# Reshaping a nanobody interface, swap by swap

The target is a cyclic nucleotide-binding domain-containing protein from Acanthopleuribacteraceae, possibly one domain of it: MNTMAQIEIILFLREVKLFQYCSASEILGIAGIAHERVFPADQTIYLPGDPTEFLFCVVEGHIQLEQPDEHGNSESKVLGPHEAFGHREILSGRLRRGTAIAQTETRVLTIDSEDFFDLMANNIEIVKALFRKMLSPT

The starting binder is a 117-residue nanobody: QVQLQESGGGLVQPGGSLRLSCAASGSISDVDMLGWYRQAPGKQREPVAISLNGDRTYYAEPVKGRFTISRDNAQNKVYLQMNSLKPEDTAVYYCWLRFEFVLERSWGQGTQVTVSS

Folding the sequences together gives this model.
Amino acid sequence: MNTMAQIEIILFLREVKLFQYCSASEILGIAGIAHERVFPADQTIYLPGDPTEFLFCVVEGHIQLEQPDEHGNSESKVLGPHEAFGHREILSGRLRRGTAIAQTETRVLTIDSEDFFDLMANNIEIVKALFRKMLSPT
Amino acid sequence: QVQLQESGGGLVQPGGSLRLSCAASGSISDVDMLGWYRQAPGKQREPVAISLNGDRTYYAEPVKGRFTISRDNAQNKVYLQMNSLKPEDTAVYYCWLRFEFVLERSWGQGTQVTVSS
């Protein structure tokens, strides 16, 4: 299992949809706090009520995510490469509201919630980019 | 929309040097990231070097210290200086760029580099 080089982390994060509106400088900041992790197939990553310590970006593999939608209805979906999860509870200050399970062996980048908030506190443009992404109509 | 054309590839002996050039058909002043990928026969395309806005550069481990990426925004060109070439550097080299807030990268057609004694 090969550790991702810095160039690979930067190029991967540039493609993550959540960070679509971040500049290259902001992507570098995020890359500096991202850590690689691999989950075996069928491993539970989190359950409802768990603390929100990380957000995740899928590098390779698939995540089954079950969580309430914006209307409170249960939503089940499969996330693949360049998709992020676990960020909404971090940004809203909530415990996990759903279940995330590695559907296959899955490589992710993890971003610690405190490191993420520290990064945003030092660069408002990251916050603006996130608002632009998350509040845009589909 | 911007078209990219690589040049400067060819056959070179191990230990030799080549300078690849990539000409863009339009302005690259709004480019967020640009760089070079390579693809050896039977292998997946892999990153070689990137240049970010503000002249920060990053290199893949096999090429660190041997390759240098640069750009000339006035002439809309990107370069890759390749020194101390090895047979394992044999590949088609592609330049690419990405404009701010545009998800899709623009890619060149590629130029062949062959390192052989």
């Amino acid at each position: 299992m090969n550790t991702m080089a810095q160039i690979e982390i930067i190029l991967f994060l540039r493609e993550v949809k959540l960070f679509q509106y971040c500049s290259a400088s902001e992507i570098l900041g995020i890359a500096g706090i991202a850590h690689e992790r691999v989950f075996p197939a069928d491993q539970t990553i989190y359950l409802p009520g768990d603390p929100t310590e990380f957000l995740f970006c899928v590098v390779e593999g698939h995540i089954q995510l079950e969580q309430p939608d914006e209307h409170g209805n249960s939503e089940s979906k499969v996330l693949g490469p360049h998709e992020a999860f676990g960020h909404r509870e971090i940004l809203s200050g909530r415990l996990r509201r759903g279940t995330a399970i590695a559907q296959t062996e899955t490589r992710v980048l993890t971003i610690d919630s405190e490191d993420f908030f520290d990064l945003m506190a030092n660069n408002i443009e990251i916050v603006k980019a996130l608002f632009r992404k998350m509040l845009s109509p589909t | 929309q911007v078209q990219l054309q690589e040049s400067g590839g060819g056959l070179v002996q191990p230990g030799g040097s080549l300078r690849l050039s990539c000409a863009a058909s339009g302005s690259i002043s709004d480019v967020d990231m640009l760089g070079w990928y390579r693809q050896a026969p039977g292998k997946q395309r892999e990153p070689v070097a990137i240049s970010l806005n503000g002249d920060r550069t990053y290199y893949a481990e096999p090429v660190k210290g041997r390759f240098t990426i640069s750009r000339d925004n006035a002439q809309n060109k990107v370069y890759l200086q390749m020194n101390s070439l090895k047979p394992e550097d044999t590949a088609v080299y592609y330049c690419w760029l990405r404009f701010e807030f545009v998800l899709e990268r623009s890619w060149g057609q590629g130029t062949q580099v062959t390192v052989s004694s």

The target site includes helical residues, both nonpolar (Ile7, Ile10, Leu11, Ala24, Leu28) and polar or charged (Gln6, Arg14, Glu15, Ser25), along with loop residues Lys17 and Gln20 through Ser23. Numbering runs sequentially along each chain, without an antibody scheme.

All structures and outcomes here are computed predictions, not measurements. Each variant carries swaps in the binder and is compared with its parent, the best design so far.

## 1. Positions 52 and 58

Problem: Leu52 rests on target Ala24 and Leu28, and Tyr58 on target Gln6, Ile7, Ile10 and Leu28. Classify leucine 52 to methionine plus tyrosine 58 to isoleucine as affinity-enhancing, affinity-reducing or neutral.

Solution: Neutral, by prediction, so the parent stays. Met52 keeps both partners, while Ile58 keeps only target Ile7 and Ile10. New contacts elsewhere, including a backbone hydrogen bond from binder Phe101 to target Gln20, may offset the loss.

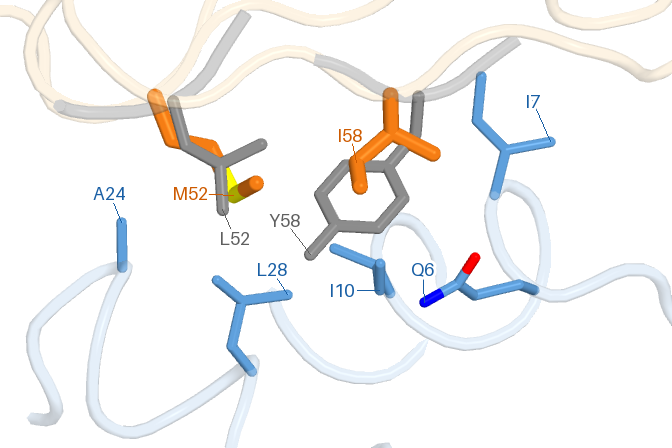
Tyrosine 58 to isoleucine and leucine 52 to methionine, with old side chains gray, new ones orange, and target Gln6, Ile7, Ile10, Ala24 and Leu28 blue. In every panel, a dashed line is a polar contact in that particular model; some don't hold up in repeat predictions, and the text doesn't count them.

## 2. Positions 96 and 101

Problem: In CDR3, Trp96 contacts target Leu11 and Phe101 contacts target Tyr21. Does tryptophan 96 to tyrosine with phenylalanine 101 to glycine improve complementarity?

Solution: No, predicted binding worsens greatly, and the binder cannot be placed reliably. A smaller ring may cover target Leu11 poorly, though the variant does not separate the swaps.

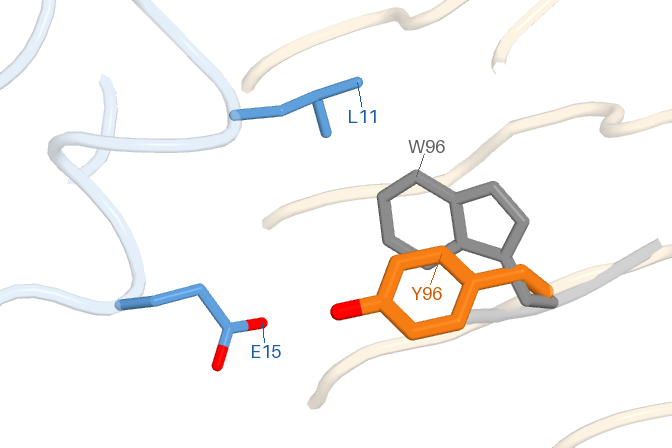
Tryptophan 96 to tyrosine, overlaid on the parent's pose beside target Leu11 and Glu15.

## 3. Positions 32 and 56

Problem: Asp32 in CDR1 forms a salt bridge with target Arg14, touches target Ala24 and hydrogen-bonds to its backbone. Arg56 lies against target Leu28. Consider aspartate 32 to isoleucine with arginine 56 to valine. Does this raise, lower or preserve binding?

Solution: It lowers predicted binding sharply, leaving no trustworthy arrangement of the complex. Isoleucine's side chain can form neither a salt bridge nor a hydrogen bond, which plausibly contributes.

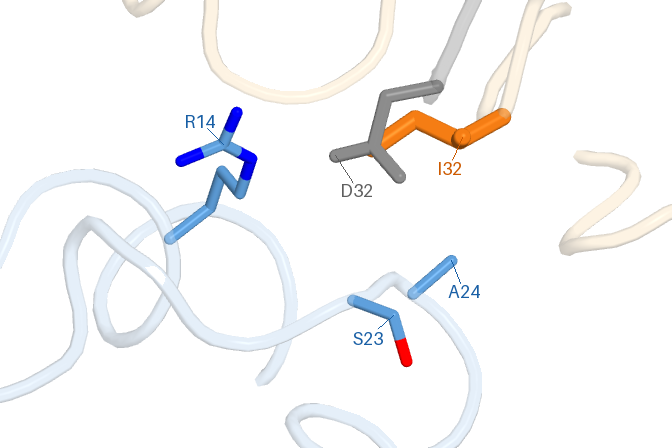
Aspartate 32 to isoleucine, with target Arg14, Ser23 and Ala24.

## 4. Positions 56 and 98

Problem: Arg56 contacts target Leu28, and Arg98 sits against target Arg14. With arginine 56 to asparagine and arginine 98 to glutamine, does the variant retain less affinity than the parent?

Solution: No, it is predicted to hold more and becomes the parent. Asn56 and Gln98 only graze those partners, while binder Asp32 gains contact with target Ser23. Neutral glutamine probably relieves repulsion between two positive arginines, although either swap could contribute.

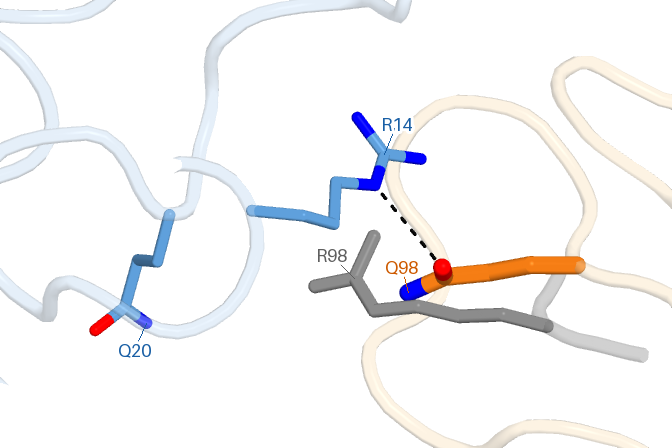
Arginine 98 to glutamine, with target Arg14 and Gln20.

## 5. Positions 32 and 59

Problem: Asp32 engages target Arg14, Ser23 and Ala24, whereas Tyr59 just brushes target Ile7. Is it correct to say that aspartate 32 to tyrosine with tyrosine 59 to valine outperforms the parent?

Solution: No, in predicted binding it underperforms by a wide margin. Tyr32 touches the same three residues and hydrogen-bonds to the target backbone at Cys22 and Ser23; Val59 remains peripheral. These contacts seem a poor exchange for the lost salt bridge and hydrogen bond to target Ala24, which also loses touch with binder Met33.

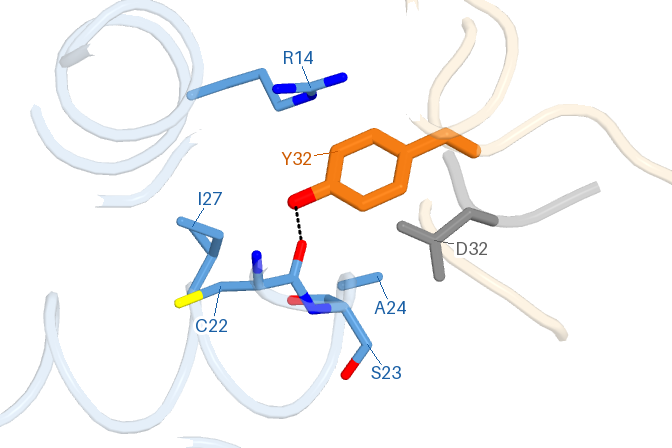
Aspartate 32 to tyrosine, with target Arg14, Cys22, Ser23, Ala24 and Ile27.

## 6. Positions 50 and 103

Problem: Ile50 in CDR2 nestles against target Ile7, Ile10 and Leu11, and Leu103 meets target Gln20. If you tried isoleucine 50 to asparagine with leucine 103 to proline, what would you anticipate?

Solution: A steep decline in predicted binding, without a dependable model of the complex. A polar amide likely suits this hydrophobic patch poorly, and proline may also distort CDR3.

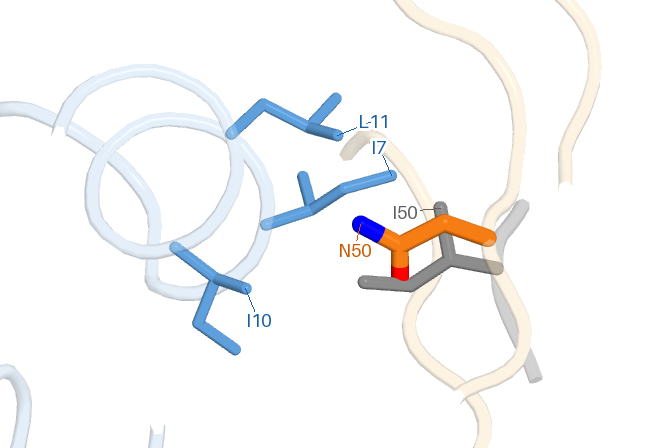
Isoleucine 50 to asparagine, with target Ile7, Ile10 and Leu11.

## 7. Positions 58 and 59

Problem: Tyr58 covers target Gln6, Ile7, Ile10 and Leu28, while Tyr59 grazes target Ile7. Classify tyrosine 58 to leucine plus tyrosine 59 to methionine as affinity-enhancing, affinity-reducing or neutral.

Solution: Neutral in the computation, and neither swap is kept. Both new side chains only skim the target, and binder Ile50 loses target Ile10. CDR3 may compensate, as its backbone gains hydrogen bonds to target Arg14 and Gln20.

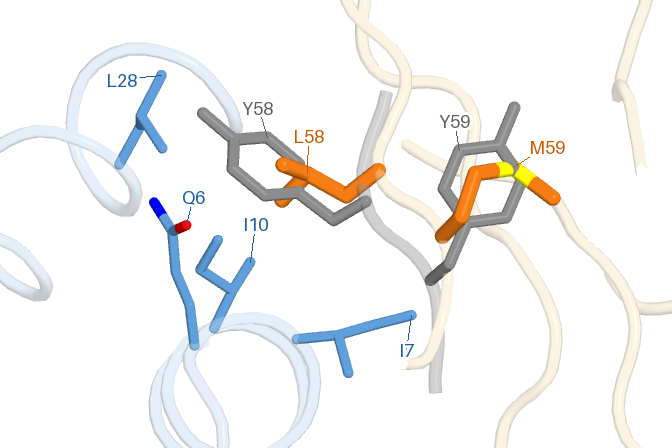
Tyrosine 58 to leucine and tyrosine 59 to methionine, with target Gln6, Ile7, Ile10 and Leu28.

## 8. Positions 32 and 59

Problem: Asp32 pairs with target Arg14 and contacts target Ser23 and Ala24; Tyr59 hardly reaches target Ile7. Does aspartate 32 to serine with tyrosine 59 to tryptophan improve complementarity?

Solution: No, modelled binding worsens. Ser32 makes only glancing contact with target Arg14 and Ala24, Trp59 stays marginal, and binder Met33 loses target Ala24. Short, uncharged serine probably cannot replace aspartate's interactions.

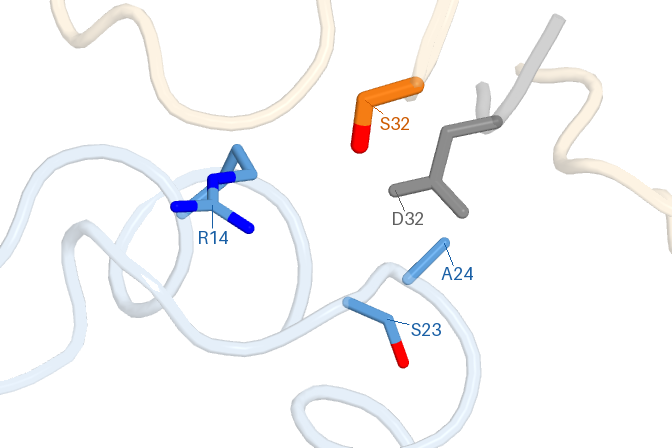
Aspartate 32 to serine, with target Arg14, Ser23 and Ala24.

## 9. Positions 100 and 105

Problem: Glu100 lightly touches target Ser23, and Arg105 forms a salt bridge with target Glu15. Consider glutamate 100 to aspartate with arginine 105 to tyrosine. Does this raise, lower or preserve binding?

Solution: It lowers predicted binding greatly. Asp100 finds no lasting partner, Tyr105 hydrogen-bonds to target Glu15, and binder Leu103 loses target Gln20. Trading a charge pair for a hydrogen bond is a likely cost, though neither swap is tested alone.

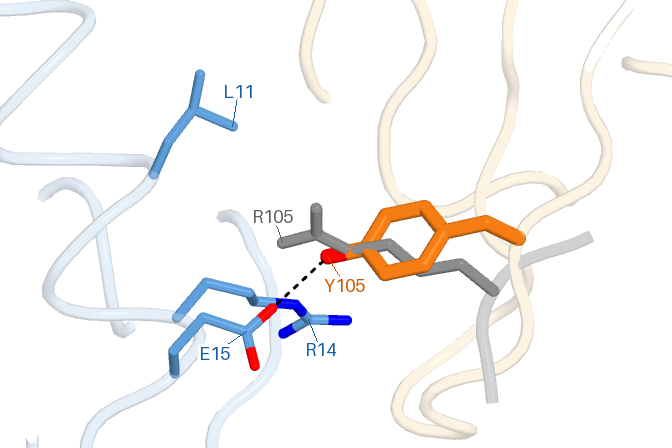
Arginine 105 to tyrosine, with target Leu11, Arg14 and Glu15.

## 10. Positions 50 and 59

Problem: Ile50 contacts target Ile7, Ile10 and Leu11, with Tyr59 at the edge of that patch. With isoleucine 50 to tyrosine and tyrosine 59 to leucine, does the variant retain less affinity than the parent?

Solution: Yes, it is predicted to retain far less, and its placement becomes uncertain. Since position 59 makes little contact, a reasonable inference is that tyrosine is too bulky at 50.

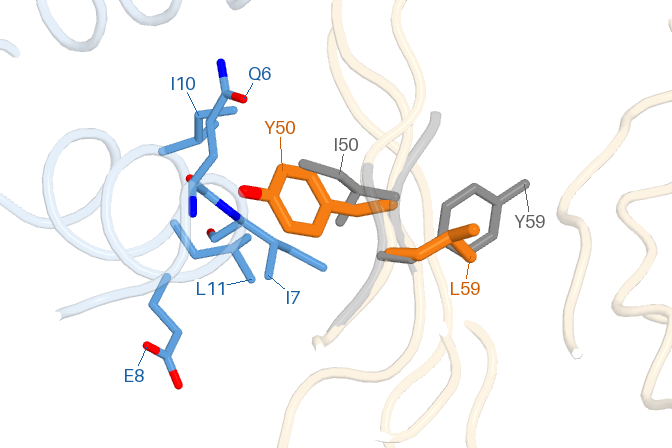
Isoleucine 50 to tyrosine and tyrosine 59 to leucine, overlaid on the parent's pose near target Ile7, Ile10 and Leu11.

## 11. Positions 58 and 100

Problem: Tyr58 lies across target Gln6, Ile7, Ile10 and Leu28, and Glu100 brushes target Ser23. Is it correct to say that tyrosine 58 to phenylalanine with glutamate 100 to leucine outperforms the parent?

Solution: Yes, it is predicted to bind better, and both swaps carry forward. Phe58 keeps all four partners, while Leu100 settles against target Ser23. A ring without a hydroxyl may suit the largely nonpolar patch, and leucine may add useful packing; their shares are unknown.

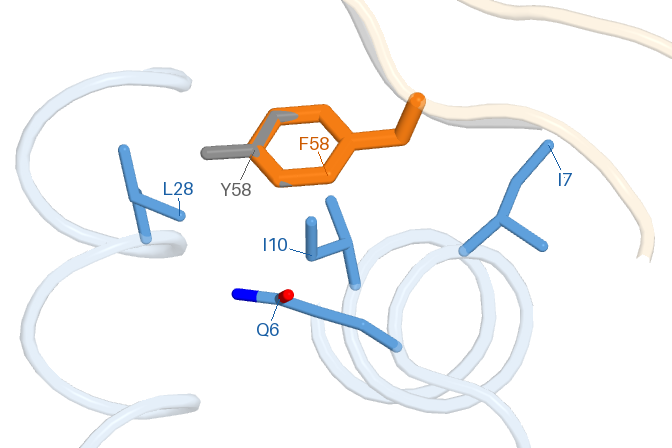
Tyrosine 58 to phenylalanine, with target Gln6, Ile7, Ile10 and Leu28.

## 12. Positions 54 and 99

Problem: Neither Gly54 nor Phe99 touches the target consistently. If you tried glycine 54 to asparagine with phenylalanine 99 to glutamate, what would you anticipate?

Solution: Essentially no change in predicted binding, so the parent stays. Asn54 just reaches target Ser25, Glu99 has no regular partner, and binder Arg105 gains a hydrogen bond to the backbone of target Leu11. The effects may be small or may cancel.

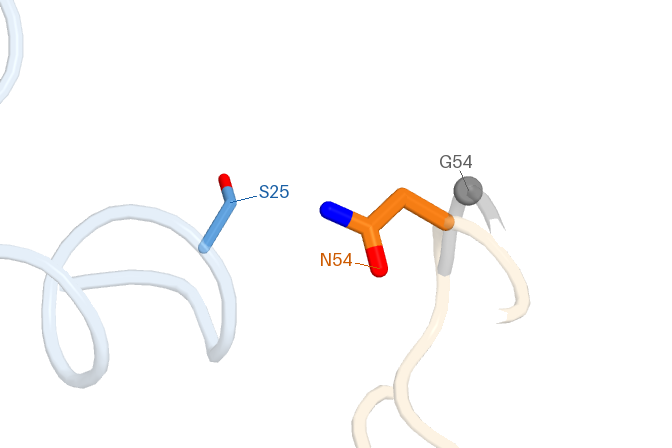
Glycine 54 to asparagine, with target Ser25.

## 13. Positions 32 and 50

Problem: In this parent's model, Asp32 touches target Ser23 and Ala24 and hydrogen-bonds to the latter's backbone. Ile50 meets target Ile7, Ile10 and Leu11. Classify aspartate 32 to glutamate plus isoleucine 50 to valine as affinity-enhancing, affinity-reducing or neutral.

Solution: Affinity-reducing, by prediction. Glu32 keeps the hydrogen bond but loses the packing, and Val50 no longer reaches target Ile10. Contacts gained by binder Met33 and Arg105 apparently do not compensate, suggesting that side-chain length matters at one or both swapped positions.

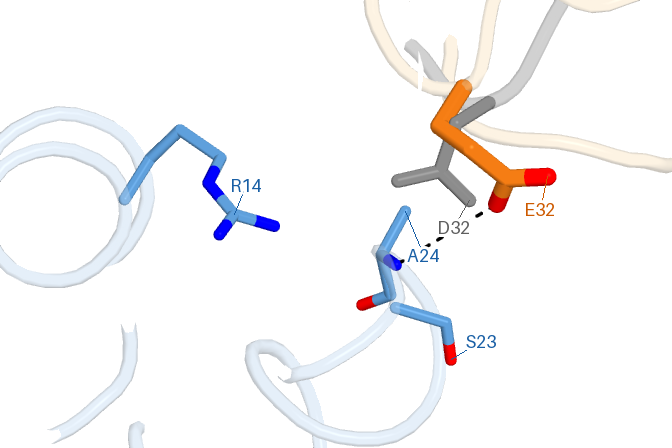
Aspartate 32 to glutamate, with target Arg14, Ser23 and Ala24.

## 14. Positions 32 and 103

Problem: Asp32 sits against target Ser23 and Ala24, and Leu103 against target Gln20. Does aspartate 32 to valine with leucine 103 to histidine improve complementarity?

Solution: No, computed binding is far worse, and no convincing complex emerges. Valine cannot reproduce aspartate's hydrogen bond to the target backbone, a plausible cause, although His103 may share responsibility.

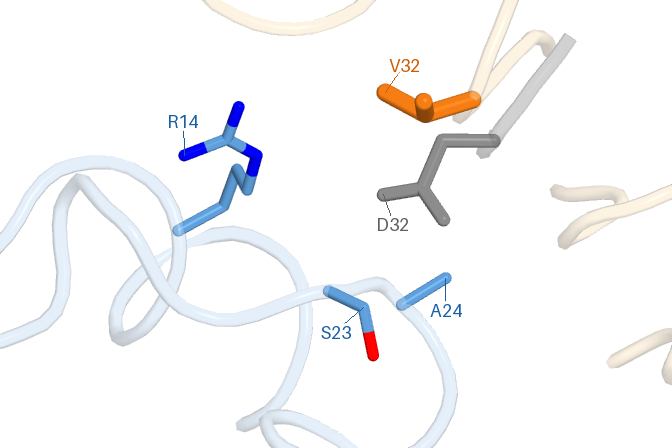
Aspartate 32 to valine, with target Arg14, Ser23 and Ala24.

## 15. Positions 33 and 50

Problem: Met33 leans on target Arg14 and Ala24, and Ile50 on target Ile7, Ile10 and Leu11. Consider methionine 33 to aspartate with isoleucine 50 to threonine. Does this raise, lower or preserve binding?

Solution: It lowers predicted binding drastically, leaving the binder's position unresolved. An aspartate might pair with target Arg14, but both replacements are smaller and more polar, so they probably sacrifice hydrophobic packing.

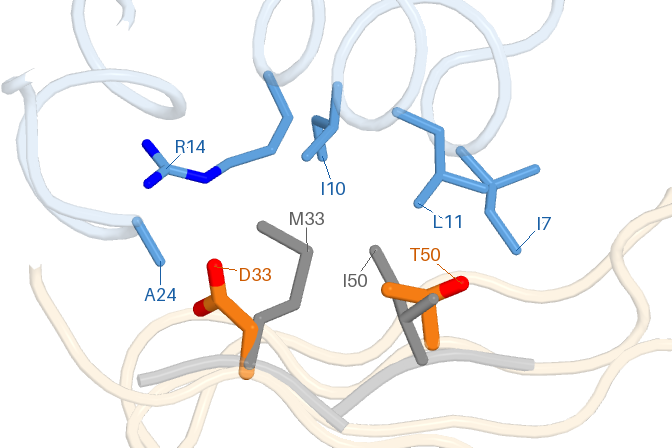
Methionine 33 to aspartate and isoleucine 50 to threonine, overlaid on the parent's pose with target Ile7, Ile10, Leu11, Arg14 and Ala24.

## 16. Positions 54 and 101

Problem: Gly54 has no consistent target partner, and Phe101 rests on target Tyr21. With glycine 54 to asparagine and phenylalanine 101 to glycine, does the variant retain less affinity than the parent?

Solution: No, it is predicted to hold more and becomes the parent. Asn54 lies against target Ser25, whose backbone gains a hydrogen bond with binder Asn53. The Gly101 backbone hydrogen-bonds to target Gln20, perhaps helped by glycine's flexibility. Each swap appears earlier in a variant that brings no gain (2 and 12), so context seems to matter and neither earns sole credit.

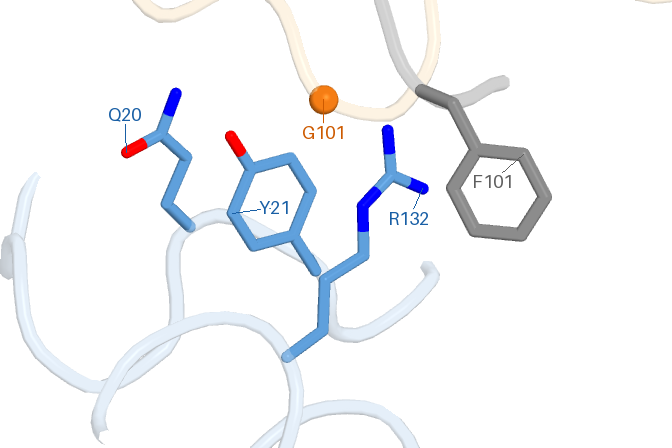
Phenylalanine 101 to glycine, with target Gln20, Tyr21 and Arg132.

## 17. Positions 55 and 104

Problem: Asp55 and Glu104 make no sustained contact with the target. Is it correct to say that aspartate 55 to glycine with glutamate 104 to proline outperforms the parent?

Solution: No, predicted binding is on par, and the parent stays. Neither new residue engages the target consistently, which probably explains the tolerance. Binder Pro47 and Leu100 gain contacts with target Ile7 and Tyr21, respectively, without evident benefit.

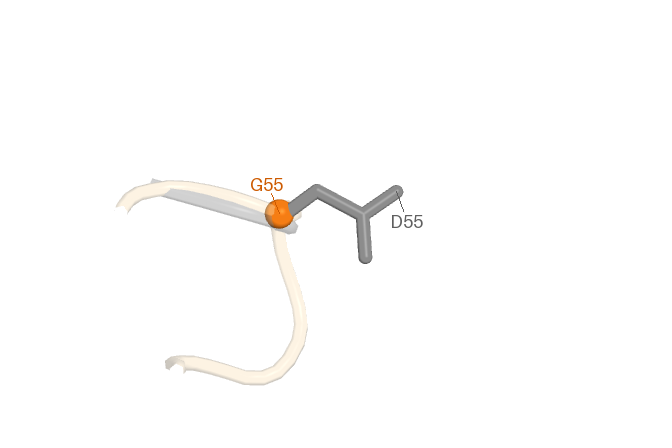
Aspartate 55 to glycine, with no target residue near enough to draw.

## What this target wants

The best design is variant 16: QVQLQESGGGLVQPGGSLRLSCAASGSISDVDMLGWYRQAPGKQREPVAISLNNDNTFYAEPVKGRFTISRDNAQNKVYLQMNSLKPEDTAVYYCWLQFLGVLERSWGQGTQVTVSS

It carries Asn54, Asn56, Phe58, Gln98, Leu100 and Gly101, accumulated through variants 4, 11 and 16. It is predicted to bind far better than the starting nanobody, with a confidently modelled interface.

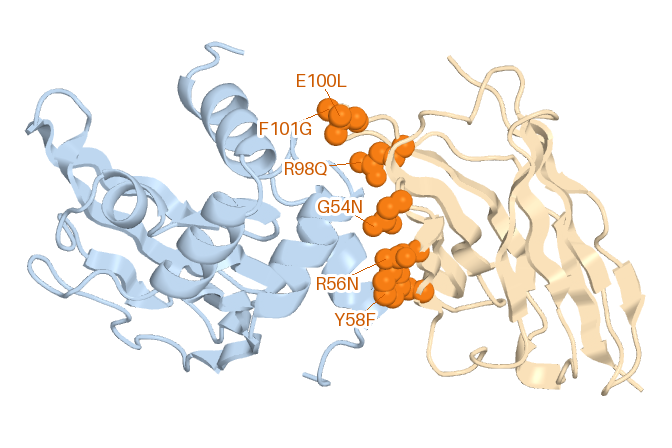
The final complex, with the target pale blue, the binder pale orange and side chains that differ from the start as orange spheres.

Because the swaps come in pairs, preferences at single positions remain inferences. Over target Ile7, Ile10, Leu11 and Leu28, the predictions favor a fitted hydrophobic surface: isoleucine at binder position 50, phenylalanine at 58 and tryptophan at 96, supported by binder Tyr37, Pro47 and Leu52. Position 58 appears to tolerate other nonpolar residues, whereas every variant that makes 50 smaller, bulkier or polar fares worse.

Beside target Arg14 and Ala24, the predictions favor binder Asp32 with Met33 next to it. All five variants replacing that aspartate decline, even the one with glutamate. Charges are best matched to their neighbors, with neutral binder Gln98 near target Arg14 and positive binder Arg105 opposite target Glu15.

At the rim, the favored design sets Asn54 against target Ser25, Leu100 against target Ser23, and Leu103 and the Gly101 backbone against target Gln20. The predictions argue against replacing binder Asp32 or Ile50, giving up the salt bridge to target Glu15, or leaving a positive charge at binder position 98.